# Mutating a helical minibinder against a bacterial GGDEF domain-containing protein

The starting design was a 79-residue helical minibinder directed at a bacterial GGDEF domain-containing protein. All structures and outcomes here were predicted by computer, and none was measured experimentally.

Target: MNIDDISRCSSLLQRIEDVNAERARAFSRLTVIFSTPDRLSGKNIVLLNSDAIHKVFEEFMAANSELLALVEEYNEIASRVGMDEFNVILRG

Starting design: SELEKLRKLKDLAKELIDEMKEESFNFYIDYADKYFEEVEKTGSERAILNFLEFANFIMELYTKLFGGVSRESILKRLR

Backbone model:
């Protein structure tokens, strides 16, 4: 087992965890922002903050793209040394 | 072909954005084209997954804005 490969995998796992946390936070912010438009009750009208939505969208997609790139590199090394790979599942 | 299925999904995403009737959401039309263009240029799995996550984001946005609409019902609009 290549010591450099083990060290790289450990580093990638840490980065994957950090980026996924960023992704999850951005997703949560989007969910909160979006829940208001379909809750028209009483006399309250809540305007969409499109600039905030666009900013969080970009943060989410950037984190998602980076996560996929990190997982691809991790899986490539894991495949080489016989370690378990991440399984990427698109909900659908 | 798989590329044509993805092009139909891009077109669907654009229809959903238009149906949201929010001028600032036209911002996402350019992203639909940008992500699909990368699929066309590279054909890479990463480009496809990024595009599919974008399409998923648009469908989720749509279902949050129009309560009672499911992801499944949206996908039935594809052929």
């Amino acid at each position: 087992m290549n010591i450099d490969d083990i060290s790289r995998c450990s580093s990638l796992l840490q980065r994957i965890e950090d980026v996924n946390a960023e992704r999850a936070r951005a997703f949560s912010r989007l969910t909160v922002i979006f829940s208001t438009p379909d809750r028209l009750s009483g006399k309250n009208i809540v305007l969409l903050n499109s600039d905030a939505i666009h900013k969080v969208f970009e943060e989410f997609m950037a984190a998602n793209s980076e996560l996929l790139a990190l997982v691809e590199e991790y899986n490539e090394i894991a495949s080489r040394v016989g370690m378990d790979e991440f399984n990427v599942i698109l909900r659908g | 072909s798989e590329l044509e299925k993805l092009r139909k999904l891009k077109d669907l995403a654009k229809e959903l954005i238009d149906e949201m009737k929010e001028e600032s959401f036209n911002f996402y039309i350019d992203y639909a084209d940008k992500y699909f263009e990368e699929v066309e240029k590279t054909g890479s799995e990463r480009a496809i997954l990024n595009f599919l996550e974008f399409a998923n984001f648009i469908m989720e946005l749509y279902t949050k804005l129009f309560g009672g609409v499911s992801r499944e019902s949206i996908l039935k609009r594809l052929r």

The binder lay against the target mainly through helices 2 and 3. Its aromatic residues gathered around target F34, H54 and F57, its leucines reached target L68, V88 and L90, and salt bridges tied it to target R23 and E72.

Each mutant was built on the best design so far, called the reference. Residues belong to the binder unless labelled as the target's.

## L52W, E53Q, L61V and R71Y

In helix 3, L52 touched target L90, E53 paired with target R23, and L61 met target F34. In helix 4, R71 hydrogen-bonded to the target R91 backbone. The mutant scored below the starting design. It could not be placed reliably, and no single mutation could be blamed.

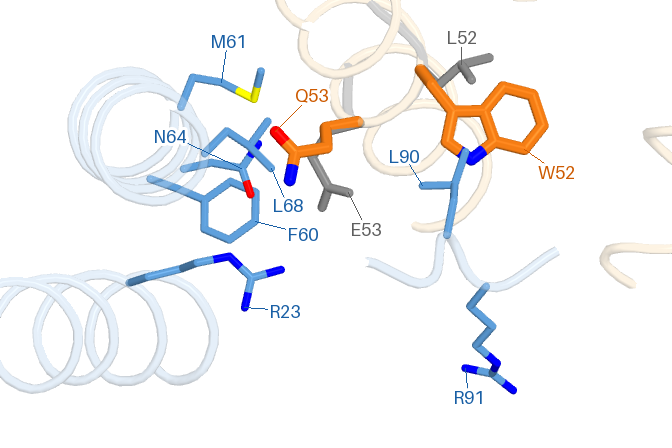
E53Q and L52W overlaid on the earlier pose near target R23, F60 and L90, with old side chains gray, new ones orange and target residues blue. Each close-up shows one of several predicted models, with close polar atoms joined by dashes; the description keeps to bonds found in a majority of the models.

## L61Y

L61 rested against target F34. With tyrosine there, computed binding went down. The pose was uncertain, leaving the cause unclear.

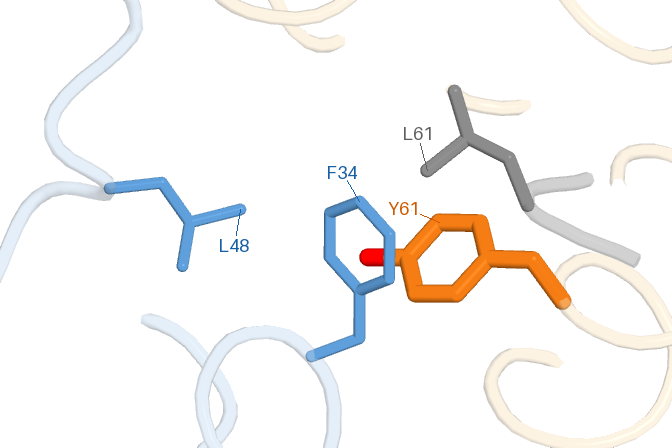
L61Y beside target F34 and L48.

## A13T, K21G, E45R and E60M

Of these residues, only E60 in helix 3 reached the target, grazing its R91. The mutant scored above the reference and replaced it. M60 packed against target F34 and R45 brushed target V88, although the E53 salt bridge disappeared. Methionine plausibly suited the aromatic surface better than a carboxylate, but its contribution was not isolated.

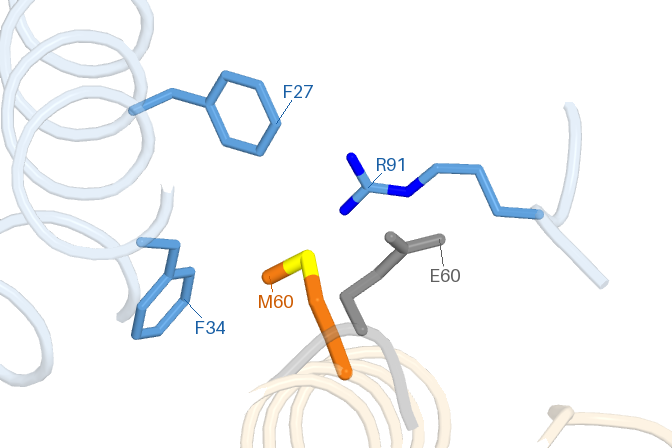
E60M with target F27, F34 and R91.

## Y28Q, Y31N, L52Y and F66E

Y28 and Y31 in helix 2 both lay on target F57, and Y31 hydrogen-bonded to target E58. L52 met target L90, while loop residue F66 had no lasting contact. A much weaker binder was expected. No dependable pose emerged, perhaps because two aromatic rings had left the interface.

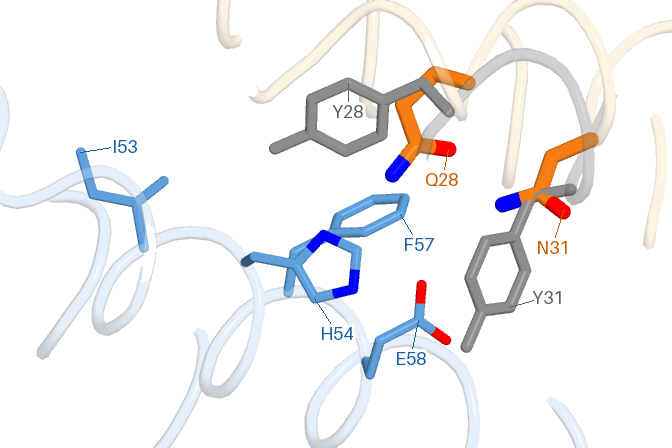
Y28Q and Y31N near target H54, F57 and E58.

## L61Y on the updated reference

L61 still touched target F34. This time computed binding rose sharply, and the mutation was kept. Y61 spanned target F34 and I53, probably covering more hydrophobic surface. Since the same mutation had hurt earlier, its benefit evidently depended on the intervening changes, possibly nearby M60.

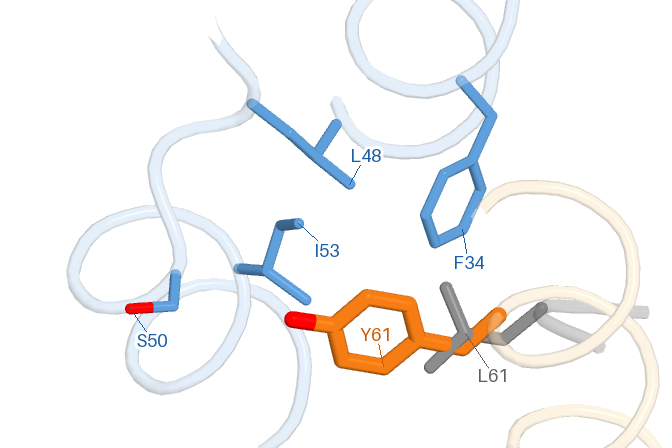
L61Y among target F34, L48 and I53.

## D11E, M20A, E22D and S24G

These residues, running from helix 1 into helix 2, made no steady target contacts. The mutant was expected to bind more strongly and became the reference. G24 just reached target S50. Elsewhere, E53 paired with target R23 and R91, N50 hydrogen-bonded to target N64, and E23 no longer lay close to the like-charged target D51. The benefit was probably indirect.

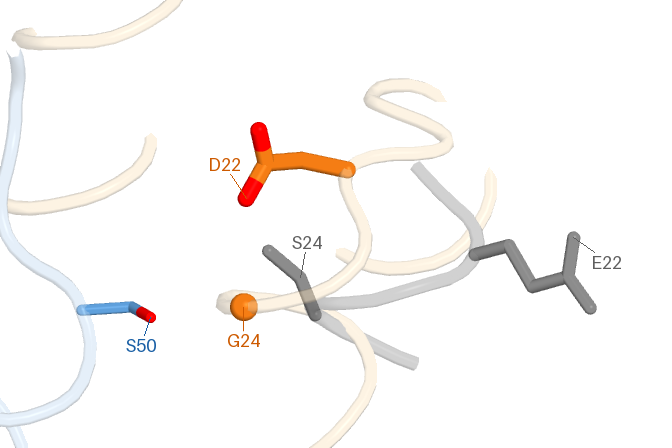
S24G and E22D near target S50, with the old binder overlaid on the new pose.

## F27W, R45N, F57D and R71D

F27 leaned on target H54, R45 bonded to the target V88 backbone, and R71 grazed target G92. F57 in helix 3 nestled among target L30, F34, I53 and F57. The mutant scored far below the reference. Its placement was unresolved, but putting a charge into that hydrophobic pocket was a likely cost.

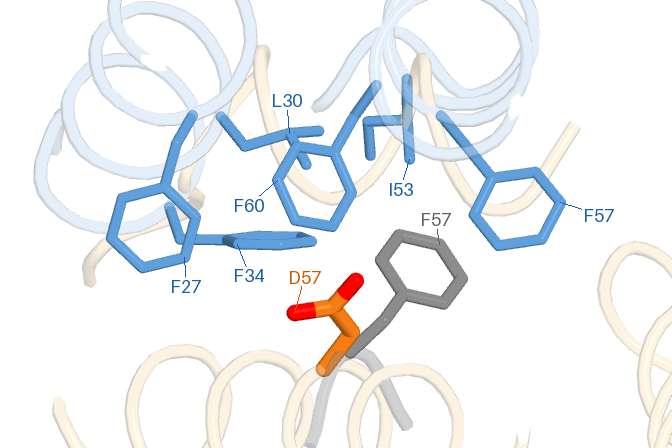
F57D overlaid on the earlier pose among target L30, F34, I53 and F57.

## K64R

K64 in helix 3 packed against target F34 and L48 and hydrogen-bonded to the target T36 backbone. Computed binding went up, and arginine was carried forward. R64 kept those contacts and added a salt bridge to target D38. Its broad guanidinium group could apparently serve both polar partners at once.

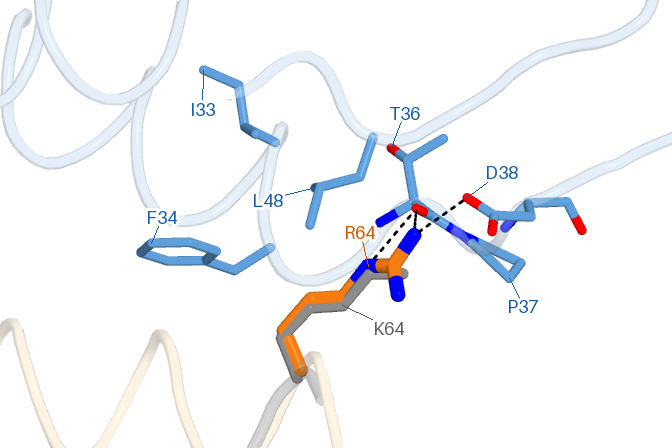
K64R with target F34, T36, D38 and L48.

## R71V

R71 made only glancing contact with target G92. The mutant scored about level with the reference, which was retained. V71 had no steady contact, suggesting that this position contributed little.

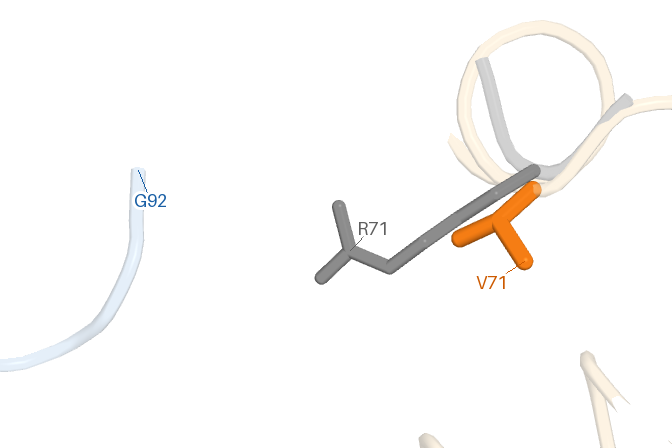
R71V near target G92.

## R64L

R64 combined packing with polar bonds to target T36 and D38. Leucine made for a much weaker predicted binder. It still touched target F34 and L48 but lost both polar bonds, and the E53 salt bridge to target R23 also vanished. Packing alone seemed insufficient beside this loop.

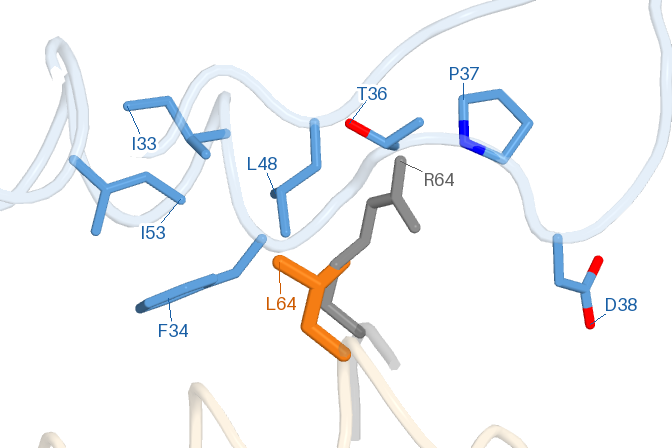
R64L near target F34, T36, D38 and L48.

## Y28H

Y28 hydrogen-bonded to target H54 and lay against target F57. Computed binding fell steeply. With no trustworthy pose, one could only infer that the smaller, more polar ring failed to do both jobs.

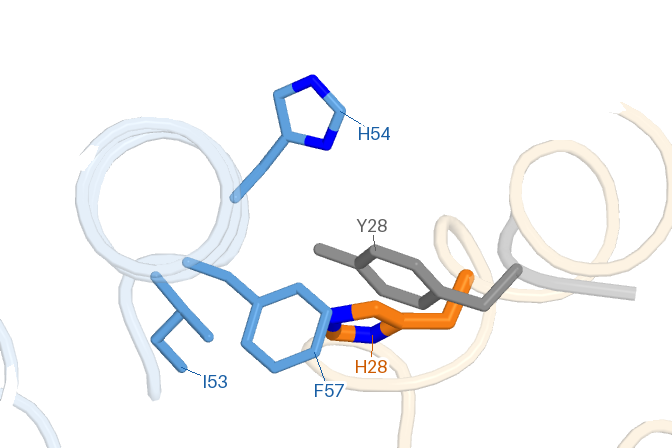
Y28H beside target H54 and F57.

## L49K

L49 in helix 3 sat against target L68 and L90. The lysine mutant scored well below the reference, by a large margin. It lacked a well-defined pose, and a charge probably fitted poorly between two leucines.

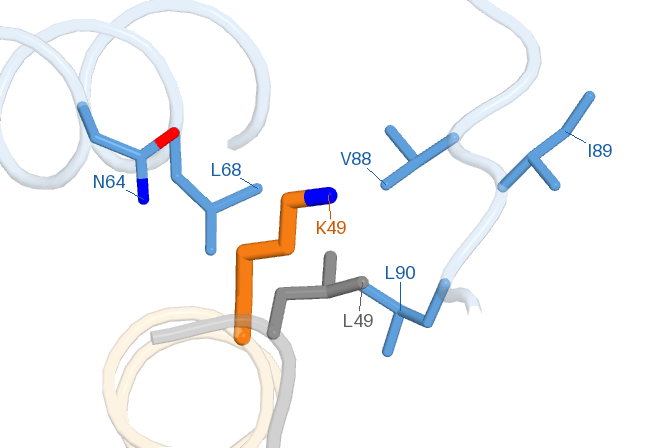
L49K near target L68, V88 and L90.

## Y31H, Y35F, R46T and N50H

In helix 2, Y31 contacted target F57 and E58, and Y35 met target M61. In helix 3, R46 paired with target E72, and N50 hydrogen-bonded to target N64 and S65. Far weaker binding was predicted. The pose was uncertain, though disturbing several polar bonds together was a plausible cause.

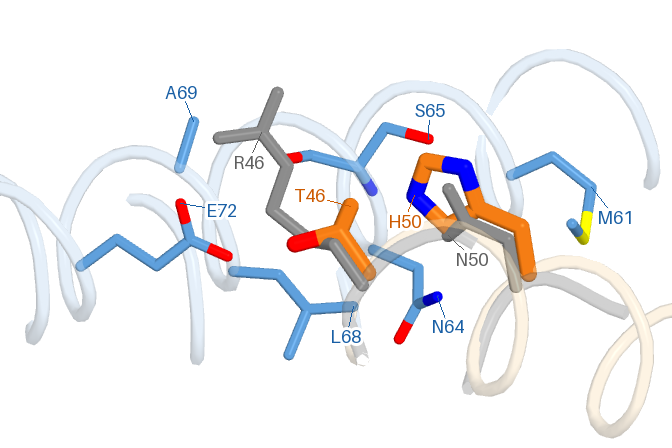
N50H and R46T overlaid on the earlier pose near target N64, S65 and E72.

## F57Y

Binder F57 occupied the pocket formed by target L30, F34, I53 and F57. Adding one hydroxyl sent computed binding far down. No convincing pose was found. The pocket likely offered little room or hydrogen bonding for a polar group.

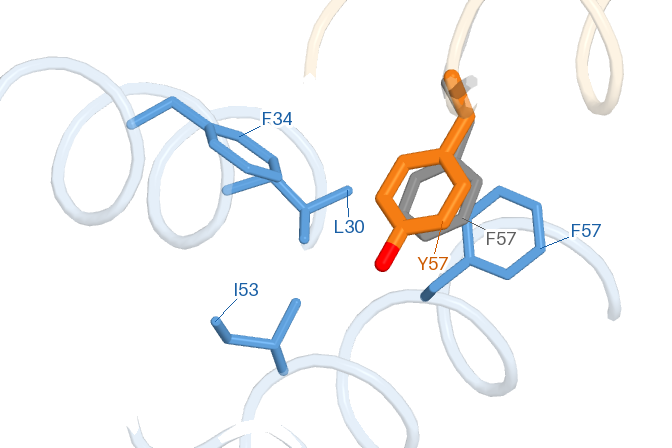
F57Y among target L30, F34, I53 and F57.

## Y28E, N56R, F57H and R71T

Y28 engaged target H54 and F57, and binder F57 filled its pocket. N56 and R71 only skimmed target F27 and G92, respectively. This mutant scored far lower than the reference. It could not be positioned with confidence, consistent with the single mutants at 28 and 57.

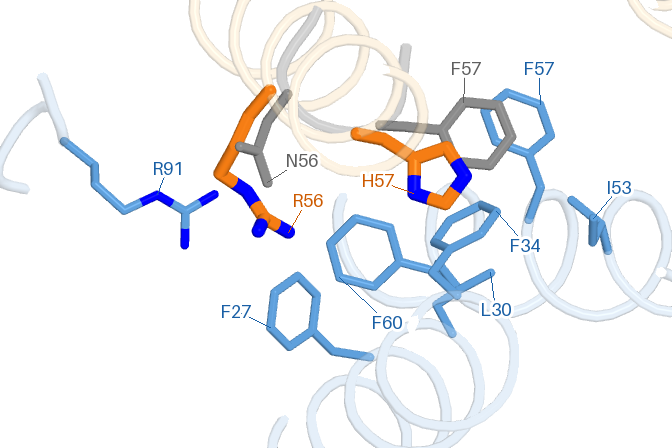
F57H and N56R overlaid on the earlier pose near target F27, F34 and F57.

## G24Q, F27L, L49R and E53I

G24 grazed target S50, and F27 touched target H54. L49 met target L68 and L90, while E53 paired with target R23 and lay along target F60 and M61. Computed binding dropped heavily. The binder shifted, bringing R49 and I53 to target L48 and Q24 to target R23. Hydrogen bonds from Y28 and N50 were lost, and the new contacts apparently did not compensate.

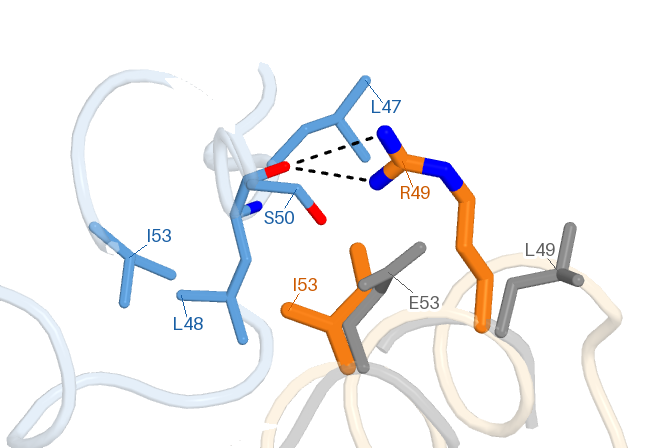
E53I and L49R near target L48, S50 and I53, with the old binder overlaid on the new pose.

## E11D, Y61L, R64K and G67K

Y61 covered target F34 and I53, and R64 held the target loop at T36 and D38. E11 and G67 had no stable contacts. The mutant was expected to be a far weaker binder. L61 and K64 packed only against target F34, and K67 merely brushed target D38. Undoing two individually helpful mutations probably explained much of the decline.

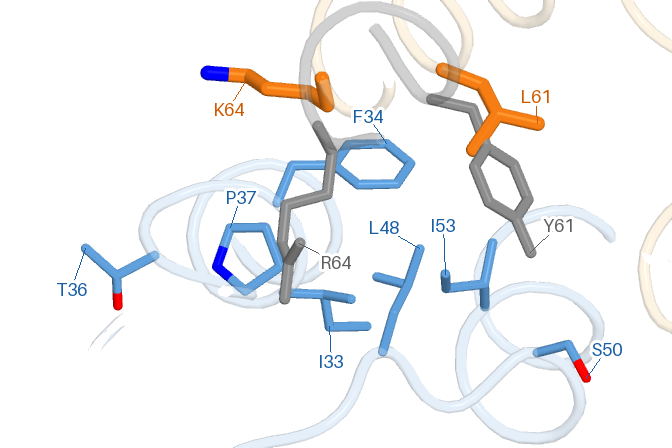
R64K and Y61L near target F34, T36, L48 and I53.

## L49R

L49 lay against target L68 and L90. The arginine mutant scored below the reference, though by less than the lysine mutant had. R49 packed against target L68, V88 and L90. Its long side chain preserved contact, but its charge presumably remained a liability.

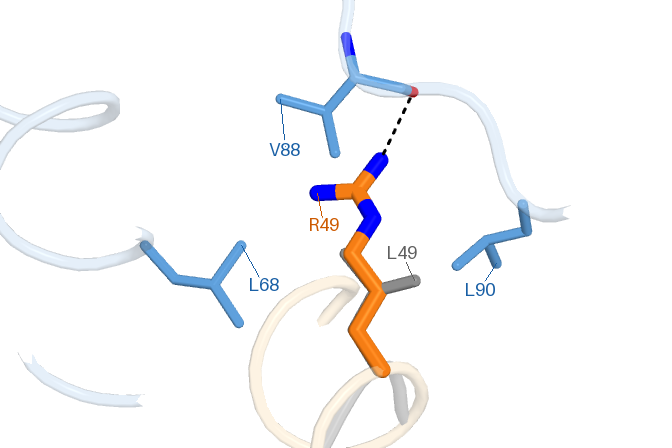
L49R with target L68, V88 and L90.

## The final design

The best design was the K64R mutant, which also carried D11E, A13T, M20A, K21G, E22D, S24G, E45R, E60M and L61Y. It scored far above the start, and its interface was predicted with confidence.

Final design: SELEKLRKLKELTKELIDEAGDEGFNFYIDYADKYFEEVEKTGSRRAILNFLEFANFIMMYYTRLFGGVSRESILKRLR

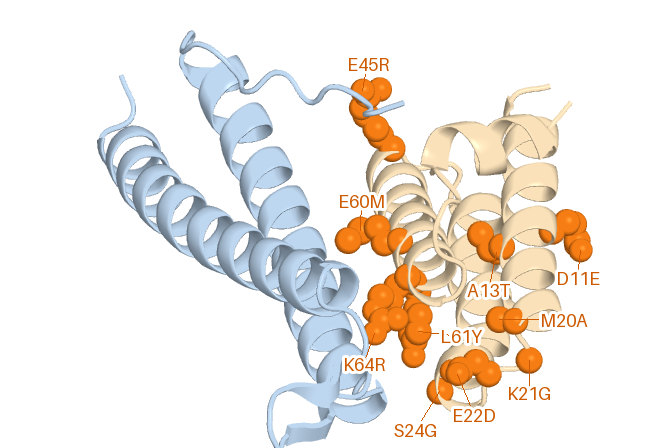
The final complex, with the target pale blue, the binder pale orange and side chains differing from the start as orange spheres.

## What the target asks of a binder

The predictions favored a hydrophobic center around target F34, I53 and F57. Phenylalanine suited position 57, and tyrosine suited 61 in designs that also carried M60. Position 28 preferred tyrosine against target H54 and F57, and position 49 preferred leucine against target L68 and L90.

Around this center, the predictions favored matched polar groups, most clearly arginine at 64 for the target T36 backbone and D38. Y31, R46, N50 and E53 also formed polar bonds, with target E58, E72, N64 and R23 respectively, but were never mutated alone. Position 71 tolerated valine.

The changes to avoid, by these predictions, were polar groups at 57, positive charge at 49, a smaller polar residue at 28, and a purely hydrophobic side chain at 64.